# Nanobody variants against a helix-and-loop site on beta-lactamase

A methionine on a helix of the target, beta-lactamase, was the landmark of this site, its flexible, nonpolar side chain lying against the nanobody's CDR2 loop. All structures came from modelling, and all effects on binding were predicted by scoring those models, with nothing measured.

Target sequence: MFKEGSPIAYDAPAELKKWPSLKGERQKDRGPPYMVYNGTLADCVRELMGKPIKGISLYDIMTKPQAAFDQTVLSPGDAAEIAMRKDFPKA

Starting nanobody: QVQLVESGGGVVQPGRSLRLSCAASGFTISSYYMGWYRQAPGKQRELVASIIEWFGLTYYADSVKGRFTISRDNSKNTMYLQMNSLKPEDTAVYYCAKGRSLSPPDDGGVWGQGTQVTVSS

Predicted structure:
């Protein structure tokens, strides 16, 4: 997913958002996702990766494109891939 | 109670293979970051391989890519490290580790006691 050899700007601003749910499924017609945490990309990744696996699919990280990736929305799987990188900053 | 128990270490000649096992109890390995680390005498502990099965993600250190394979058997709640083409540089105590959730275990995970791997020429 991420471009090889491109560094990630971990200090870029990001928001962790959660979708409204019913029985663990996103309910788009119950409103927009809401912010539960904001900070740097690294902070949001750490926050998300510390959550239980149950219900984790209700979250996305909102950020801006950078050299390493074009997406503005990072899924929990994208966040896990970032957190597994050797260069991922320790808290 | 959460526990990790490593096994499968030993003394082998260069070029040979070993398979390490990490038996987990008290939690389900598929729901967590799981990793293999190693520490050689006089060196800092280093990540060798890790897996987040829930997302189908694996990682390998450059020094072991193509030679080592991380895997698991969820029915036995056990993680494995298949180590092929062993080199003297692979000599270390190998530890398995569980993250708090999906993050590496740096300051809050659970660690096994370690198993010694010695590759002597």
């Amino acid at each position: 997913m991420f471009k090889e050899g491109s560094p990630i700007a971990y200090d870029a601003p990001a928001e962790l958002k959660k979708w409204p749910s019913l029985k663990g499924e996103r309910q788009k017609d119950r409103g927009p996702p809401y912010m539960v945490y904001n900070g740097t990309l690294a902070d949001c990744v750490r926050e998300l990766m510390g959550k239980p696996i149950k219900g984790i699919s209700l979250y996305d990280i909102m950020t801006k494109p950078q050299a390493a990736f074009d997406q503005t929305v990072l899924s929990p799987g994208d966040a896990a891939e970032i957190a597994m990188r050797k260069d991922f900053p320790k808290a | 109670q959460v526990q990790l128990v490593e096994s499968g270490g030993g003394v082998v000649q260069p070029g040979r293979s070993l398979r390490l096992s990490c038996a987990a109890s008290g939690f389900t390995i598929s729901s967590y970051y799981m990793g293999w680390y190693r520490q050689a005498p006089g060196k800092q502990r280093e990540l060798v391989a890790s897996i987040i099965e829930w997302f189908g993600l694996t990682y390998y250190a450059d020094s072991v890519k193509g030679r080592f394979t991380i895997s698991r058997d969820n029915s036995k709640n056990t993680m494995y490290l298949q180590m092929n083409s062993l080199k003297p540089e692979d000599t270390a105590v190998y530890y398995c580790a569980k993250g708090r959730s999906l993050s590496p275990p740096d300051d809050g995970g659970v660690w096994g006691q370690g198993t010694q791997v010695t590759v002597s020429s």

Numbering is sequential along each chain and follows no antibody convention. In the starting model, binder I52 and L57 rested on that methionine, M84, while binder F55 lay over target P76, G77 and A80, and binder W54 met target I53. From CDR3, S101 and L102 engaged the target stretch between M49 and I53. This design was the first running best.

## 1. L102F

Binder L102 sat against target M49 and I53, sharing a backbone hydrogen bond with M49. With phenylalanine there, the nanobody was predicted to bind about as well, and leucine stayed. The ring kept those contacts and reached target I56, while binder S103 gained a hydrogen bond to the M49 backbone. Leucine apparently already supplied the useful nonpolar contact.

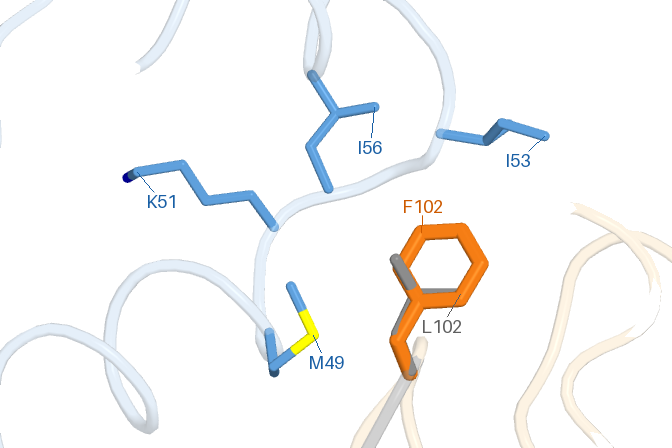
L102F beside target M49, K51, I53 and I56, with the old side chain gray, the new one orange and target residues blue. Here and below, any dashes link polar atoms that lie close in one sampled model; a bond that most other predictions lack is treated as absent in the text.

## 2. D106Q

This mutation removed the charge from CDR3 residue D106, which only grazed target K90. The variant was level by the score and was set aside. Glutamine was just as peripheral, suggesting that any attraction between aspartate and lysine had mattered little.

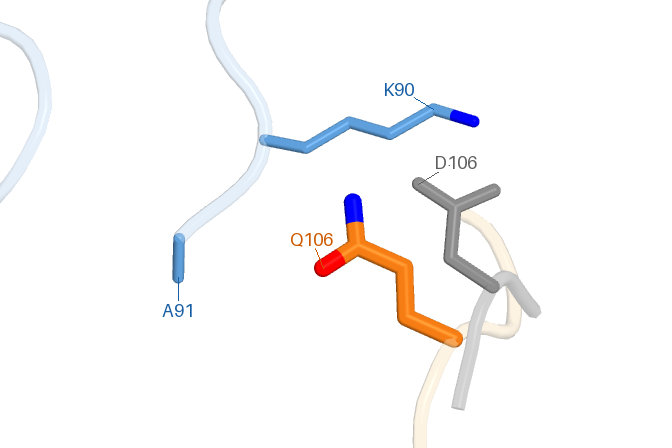
D106Q near target K90 and A91.

## 3. Y33N

In CDR1, Y33 had only marginal contact with target M84. Replacing it with asparagine was expected to hurt greatly, so tyrosine remained. The variant could not be placed reliably on the target. So faint a contact did not explain the loss, though the ring may have supported the neighboring binding loops.

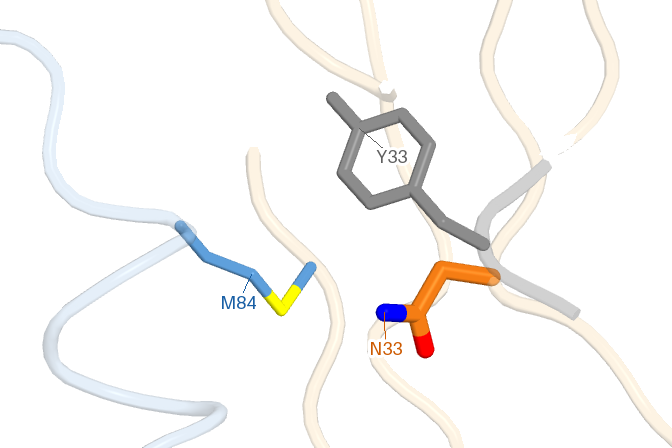
Y33N laid onto the earlier design's pose, near target M84.

## 4. L102E

Glutamate replaced the binder leucine that lay against target M49 and I53. Predicted binding was far worse, and the mutation was dropped. No dependable pose emerged, but the likely cost was stripping water from a charged group to set it among nonpolar side chains.

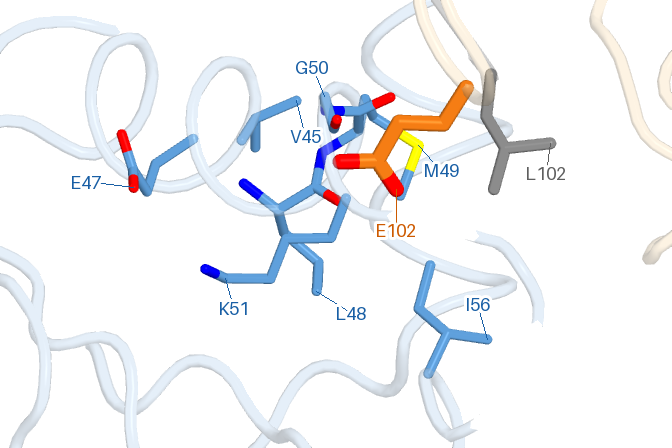
L102E among target residues including M49, G50, K51 and I56.

## 5. T58V

CDR2 residue T58, at the fringe of target M84, became valine. No real effect on binding was expected, and the running best stood. Valine, similar in shape but lacking the hydroxyl, hardly met M84 either, which probably explained the indifference.

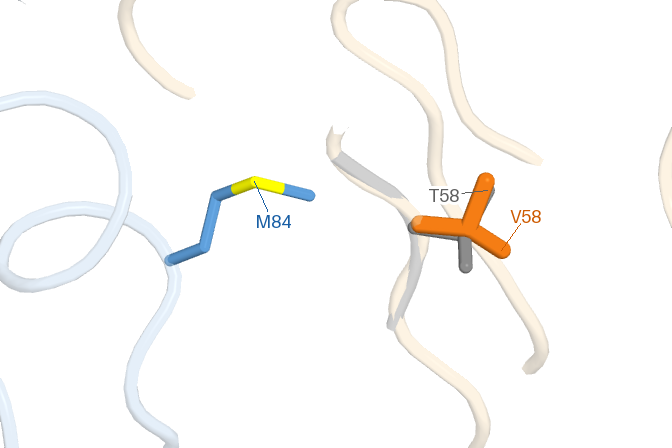
T58V near target M84.

## 6. S101H

Histidine replaced binder S101, which touched target G50 and hydrogen-bonded to the backbone of K51. The variant was predicted to bind far better and became the running best.

Histidine gave up that hydrogen bond but lay along target G50, K51 and P52, where a helix ran into a loop. Binder S103 also gained hydrogen bonds to the backbone of target M49, including one from its own backbone. The flat ring probably suited the shallow surface beside glycine and proline, and may have helped seat the rest of CDR3.

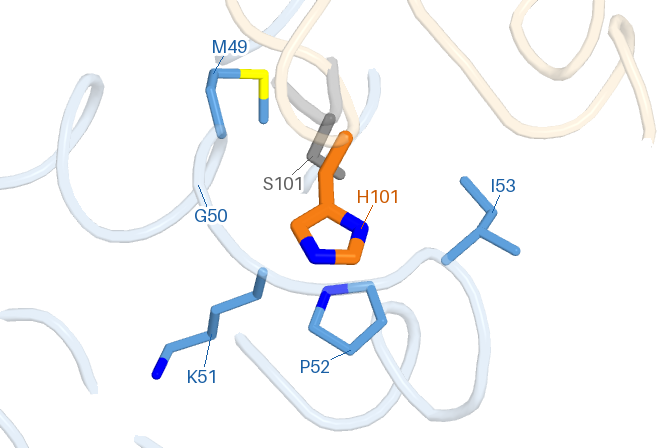
S101H beside target M49, G50, K51, P52 and I53.

## 7. S50Y

Binder S50, a small CDR2 residue that scarcely reached target M84, was enlarged to tyrosine. The result was far inferior by the score and was discarded. With no trustworthy pose, the cause remained uncertain, although the ring may have crowded the binder residues around M84.

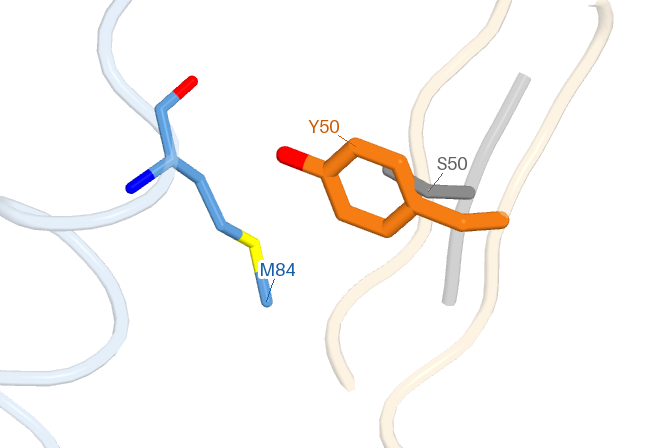
S50Y near target M84.

## 8. H101G

Glycine removed the binder ring that covered target G50, K51 and P52. This was expected to hurt severely, and histidine was retained. Position 101 now only brushed target M49, and binder S103 lost its hydrogen bonds to that residue, although binder Y33 settled against target M84. Lost surface contact and a floppier CDR3 were both plausible causes.

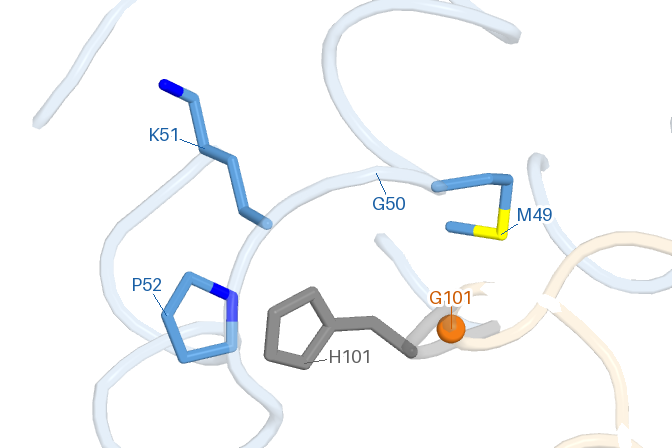
H101G beside target M49, G50, K51 and P52.

## 9. I51Y

Tyrosine took the place of CDR2 residue I51, which made glancing contact with target M84. Predicted binding was essentially unchanged, as was the running best. Binder Y33 closed against M84, but the new ring stayed marginal, suggesting that this side chain faced mostly away from the interface.

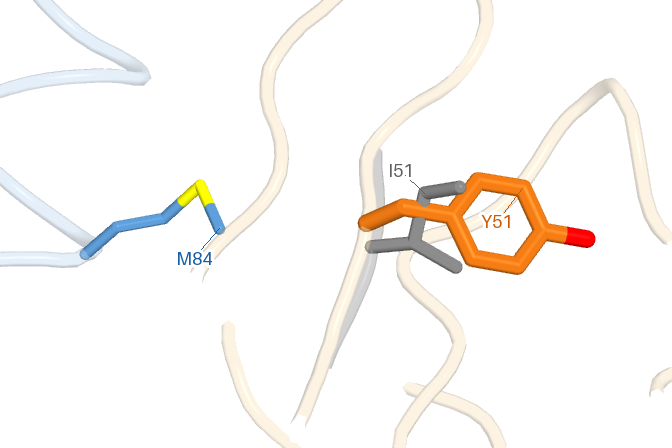
I51Y near target M84.

## 10. F55L

In the running best, binder F55 covered target I53, P76, G77 and A80. The leucine variant was predicted to bind far worse and was not kept. It yielded no reliable pose. Hydrophobicity alone seemed insufficient: a helix face of proline, glycine and alanine probably suited a broad ring better than a shorter, branched chain.

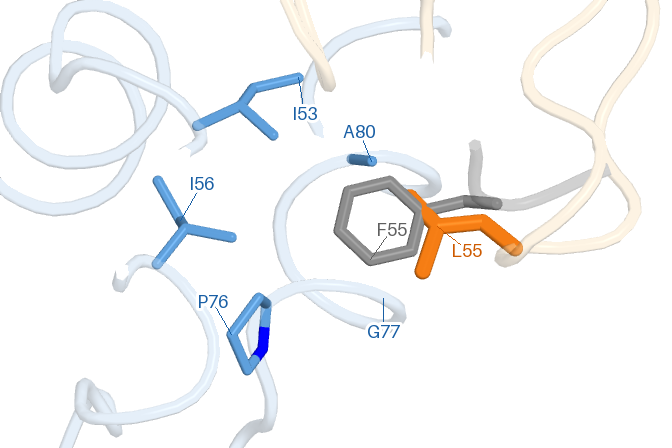
F55L beside target I53, I56, P76, G77 and A80.

## 11. S103M

Binder S103, hydrogen-bonded to the backbone of target M49, became methionine. Superior by the score, this variant became the running best, with H101 carried along. The serine's hydrogen bonding gave way to packing against target R46, M49 and F88. A longer, nonpolar side chain apparently made use of surface that serine could not cover.

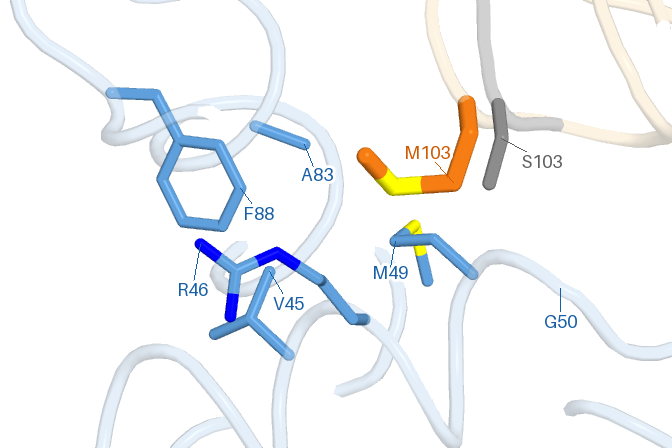
S103M among target residues including R46, M49 and F88.

## 12. L102W

Tryptophan was tried in place of binder L102, which still nestled against target M49 and I53. The mutation was expected to hurt, so leucine stayed. The indole preserved leucine's contacts, reached target I56 and hydrogen-bonded to the K51 backbone. However, binder H101 lost target K51, and binder M103 traded target R46 for A83. Since phenylalanine had been tolerated earlier, tryptophan's extra bulk probably displaced its neighbors.

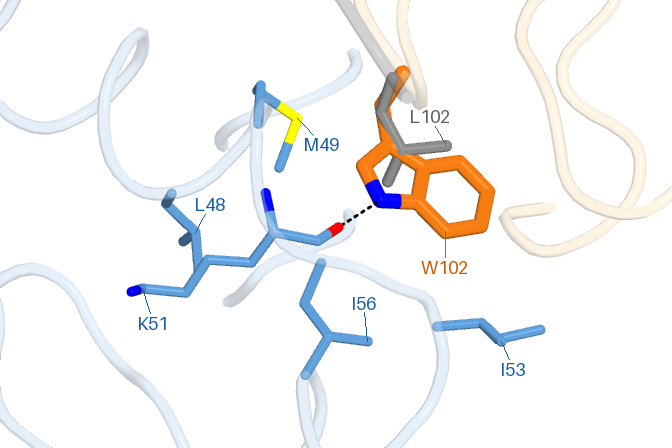
L102W beside target L48, M49, K51, I53 and I56.

## 13. M103I

Isoleucine replaced binder M103, which rested on target R46, M49 and F88. The two designs were comparable by the score, and methionine remained. Isoleucine contacted target M49 and G50 instead, suggesting that nonpolar cover over M49 mattered more than reaching R46 or F88.

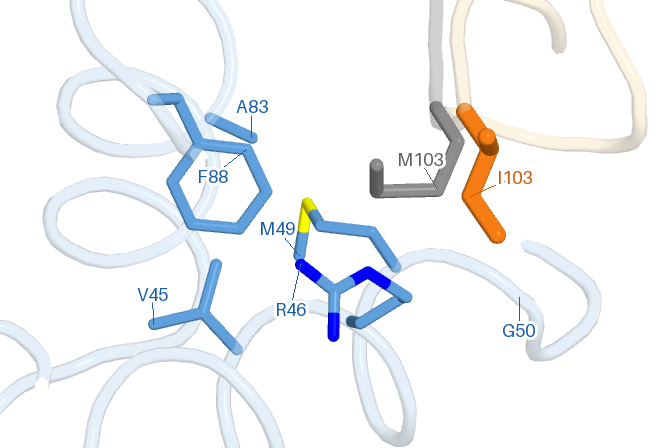
M103I among target residues including R46, M49, G50 and F88.

## 14. I51F

Binder I51, still at the edge of target M84, was changed to phenylalanine. This was expected neither to help nor to hurt, and it was not carried forward. The ring hardly engaged M84, though binder S31 picked up target I53. As with tyrosine, the position seemed to accept bulk without using it.

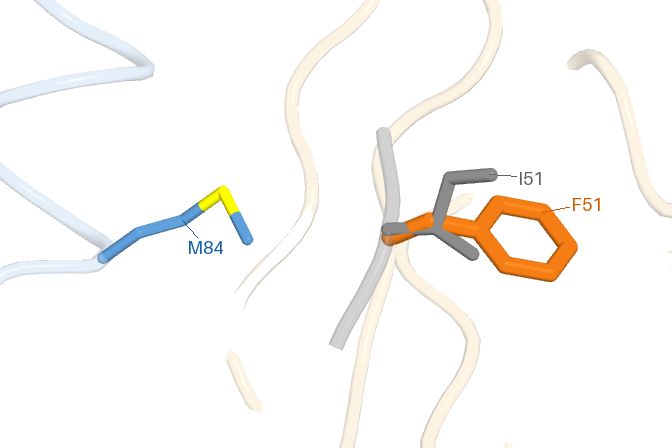
I51F near target M84.

## 15. L57I

Binder L57, lying across target A80, E81 and M84, was swapped for its isomer, isoleucine. The variant was predicted to bind worse, leaving the running best in place. It touched the same residues, so the contacts did not explain the difference. Branching nearer the backbone may have fitted the helix less comfortably.

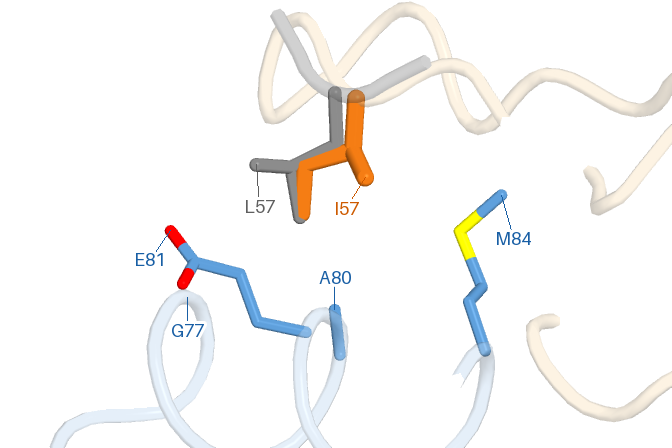
L57I beside target G77, A80, E81 and M84.

## 16. Y59V

CDR2 residue Y59, which skimmed target M84 and K86, was shortened to valine. The mutation was expected to help and joined H101 and M103 in the running best. Valine pressed directly against M84, and binder P104 gained contact with target A83. The compact side chain may have let the surfaces settle closer together.

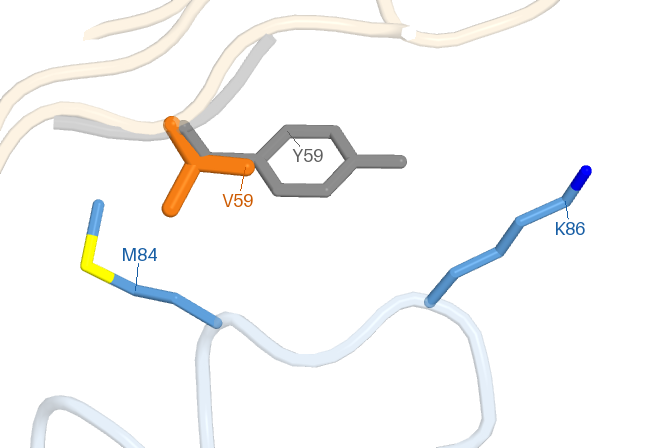
Y59V near target M84 and K86.

## 17. H101L

Leucine replaced the binder histidine spanning target G50, K51 and P52. The variant was inferior by the score, and histidine was kept. Leucine held G50 and K51 but missed P52. Binder M103 lost a backbone hydrogen bond that it made with target M49 in the running best, and binder P104 lost target A83. New contacts from binder F55 to target I53 and binder M103 to A83 apparently did not compensate. Like serine and glycine, leucine probably covered this bend less fully than the ring.

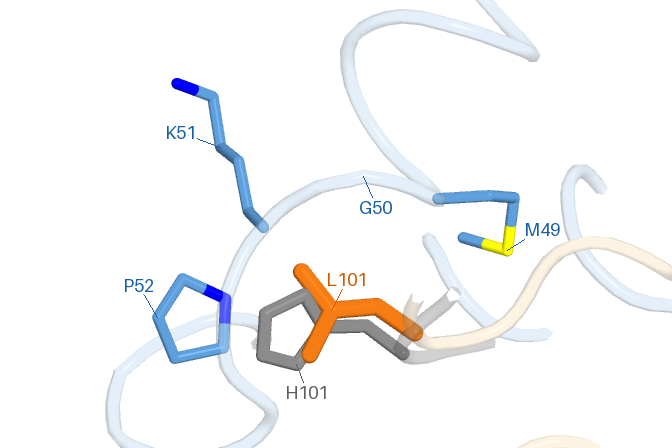
H101L beside target M49, G50, K51 and P52.

## The overall best design

The best design carried S101H, S103M and Y59V. It had a confidently modelled interface and was predicted to bind far better than the start.

Final sequence: QVQLVESGGGVVQPGRSLRLSCAASGFTISSYYMGWYRQAPGKQRELVASIIEWFGLTVYADSVKGRFTISRDNSKNTMYLQMNSLKPEDTAVYYCAKGRHLMPPDDGGVWGQGTQVTVSS

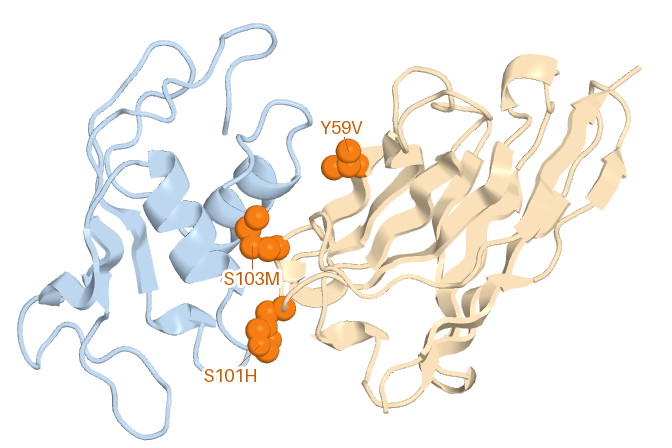
The whole final complex, with the target pale blue, the binder pale orange and the side chains changed by Y59V, S101H and S103M as orange spheres.

## What this target wanted from a binder

Along the target stretch from M49 to I53, the predictions favored histidine at binder position 101, leucine or phenylalanine at 102, and nonpolar methionine or isoleucine at 103, together with backbone hydrogen bonds to M49. On the target helix from P76 to M84, they favored an aromatic ring at binder position 55, leucine at 57 and compact valine at 59, with Y33 retained beside M84. Binder I52 and W54 also formed part of the interface but were never varied, while the mutations at 51, 58 and 106 made little difference.

The predictions argued against glutamate or tryptophan at binder position 102, a bulky tyrosine at 50, isoleucine at 57, and giving up the rings at 33, 55 or 101. Overall, they favored uncharged side chains sized to fit the target's surface without displacing their neighbors.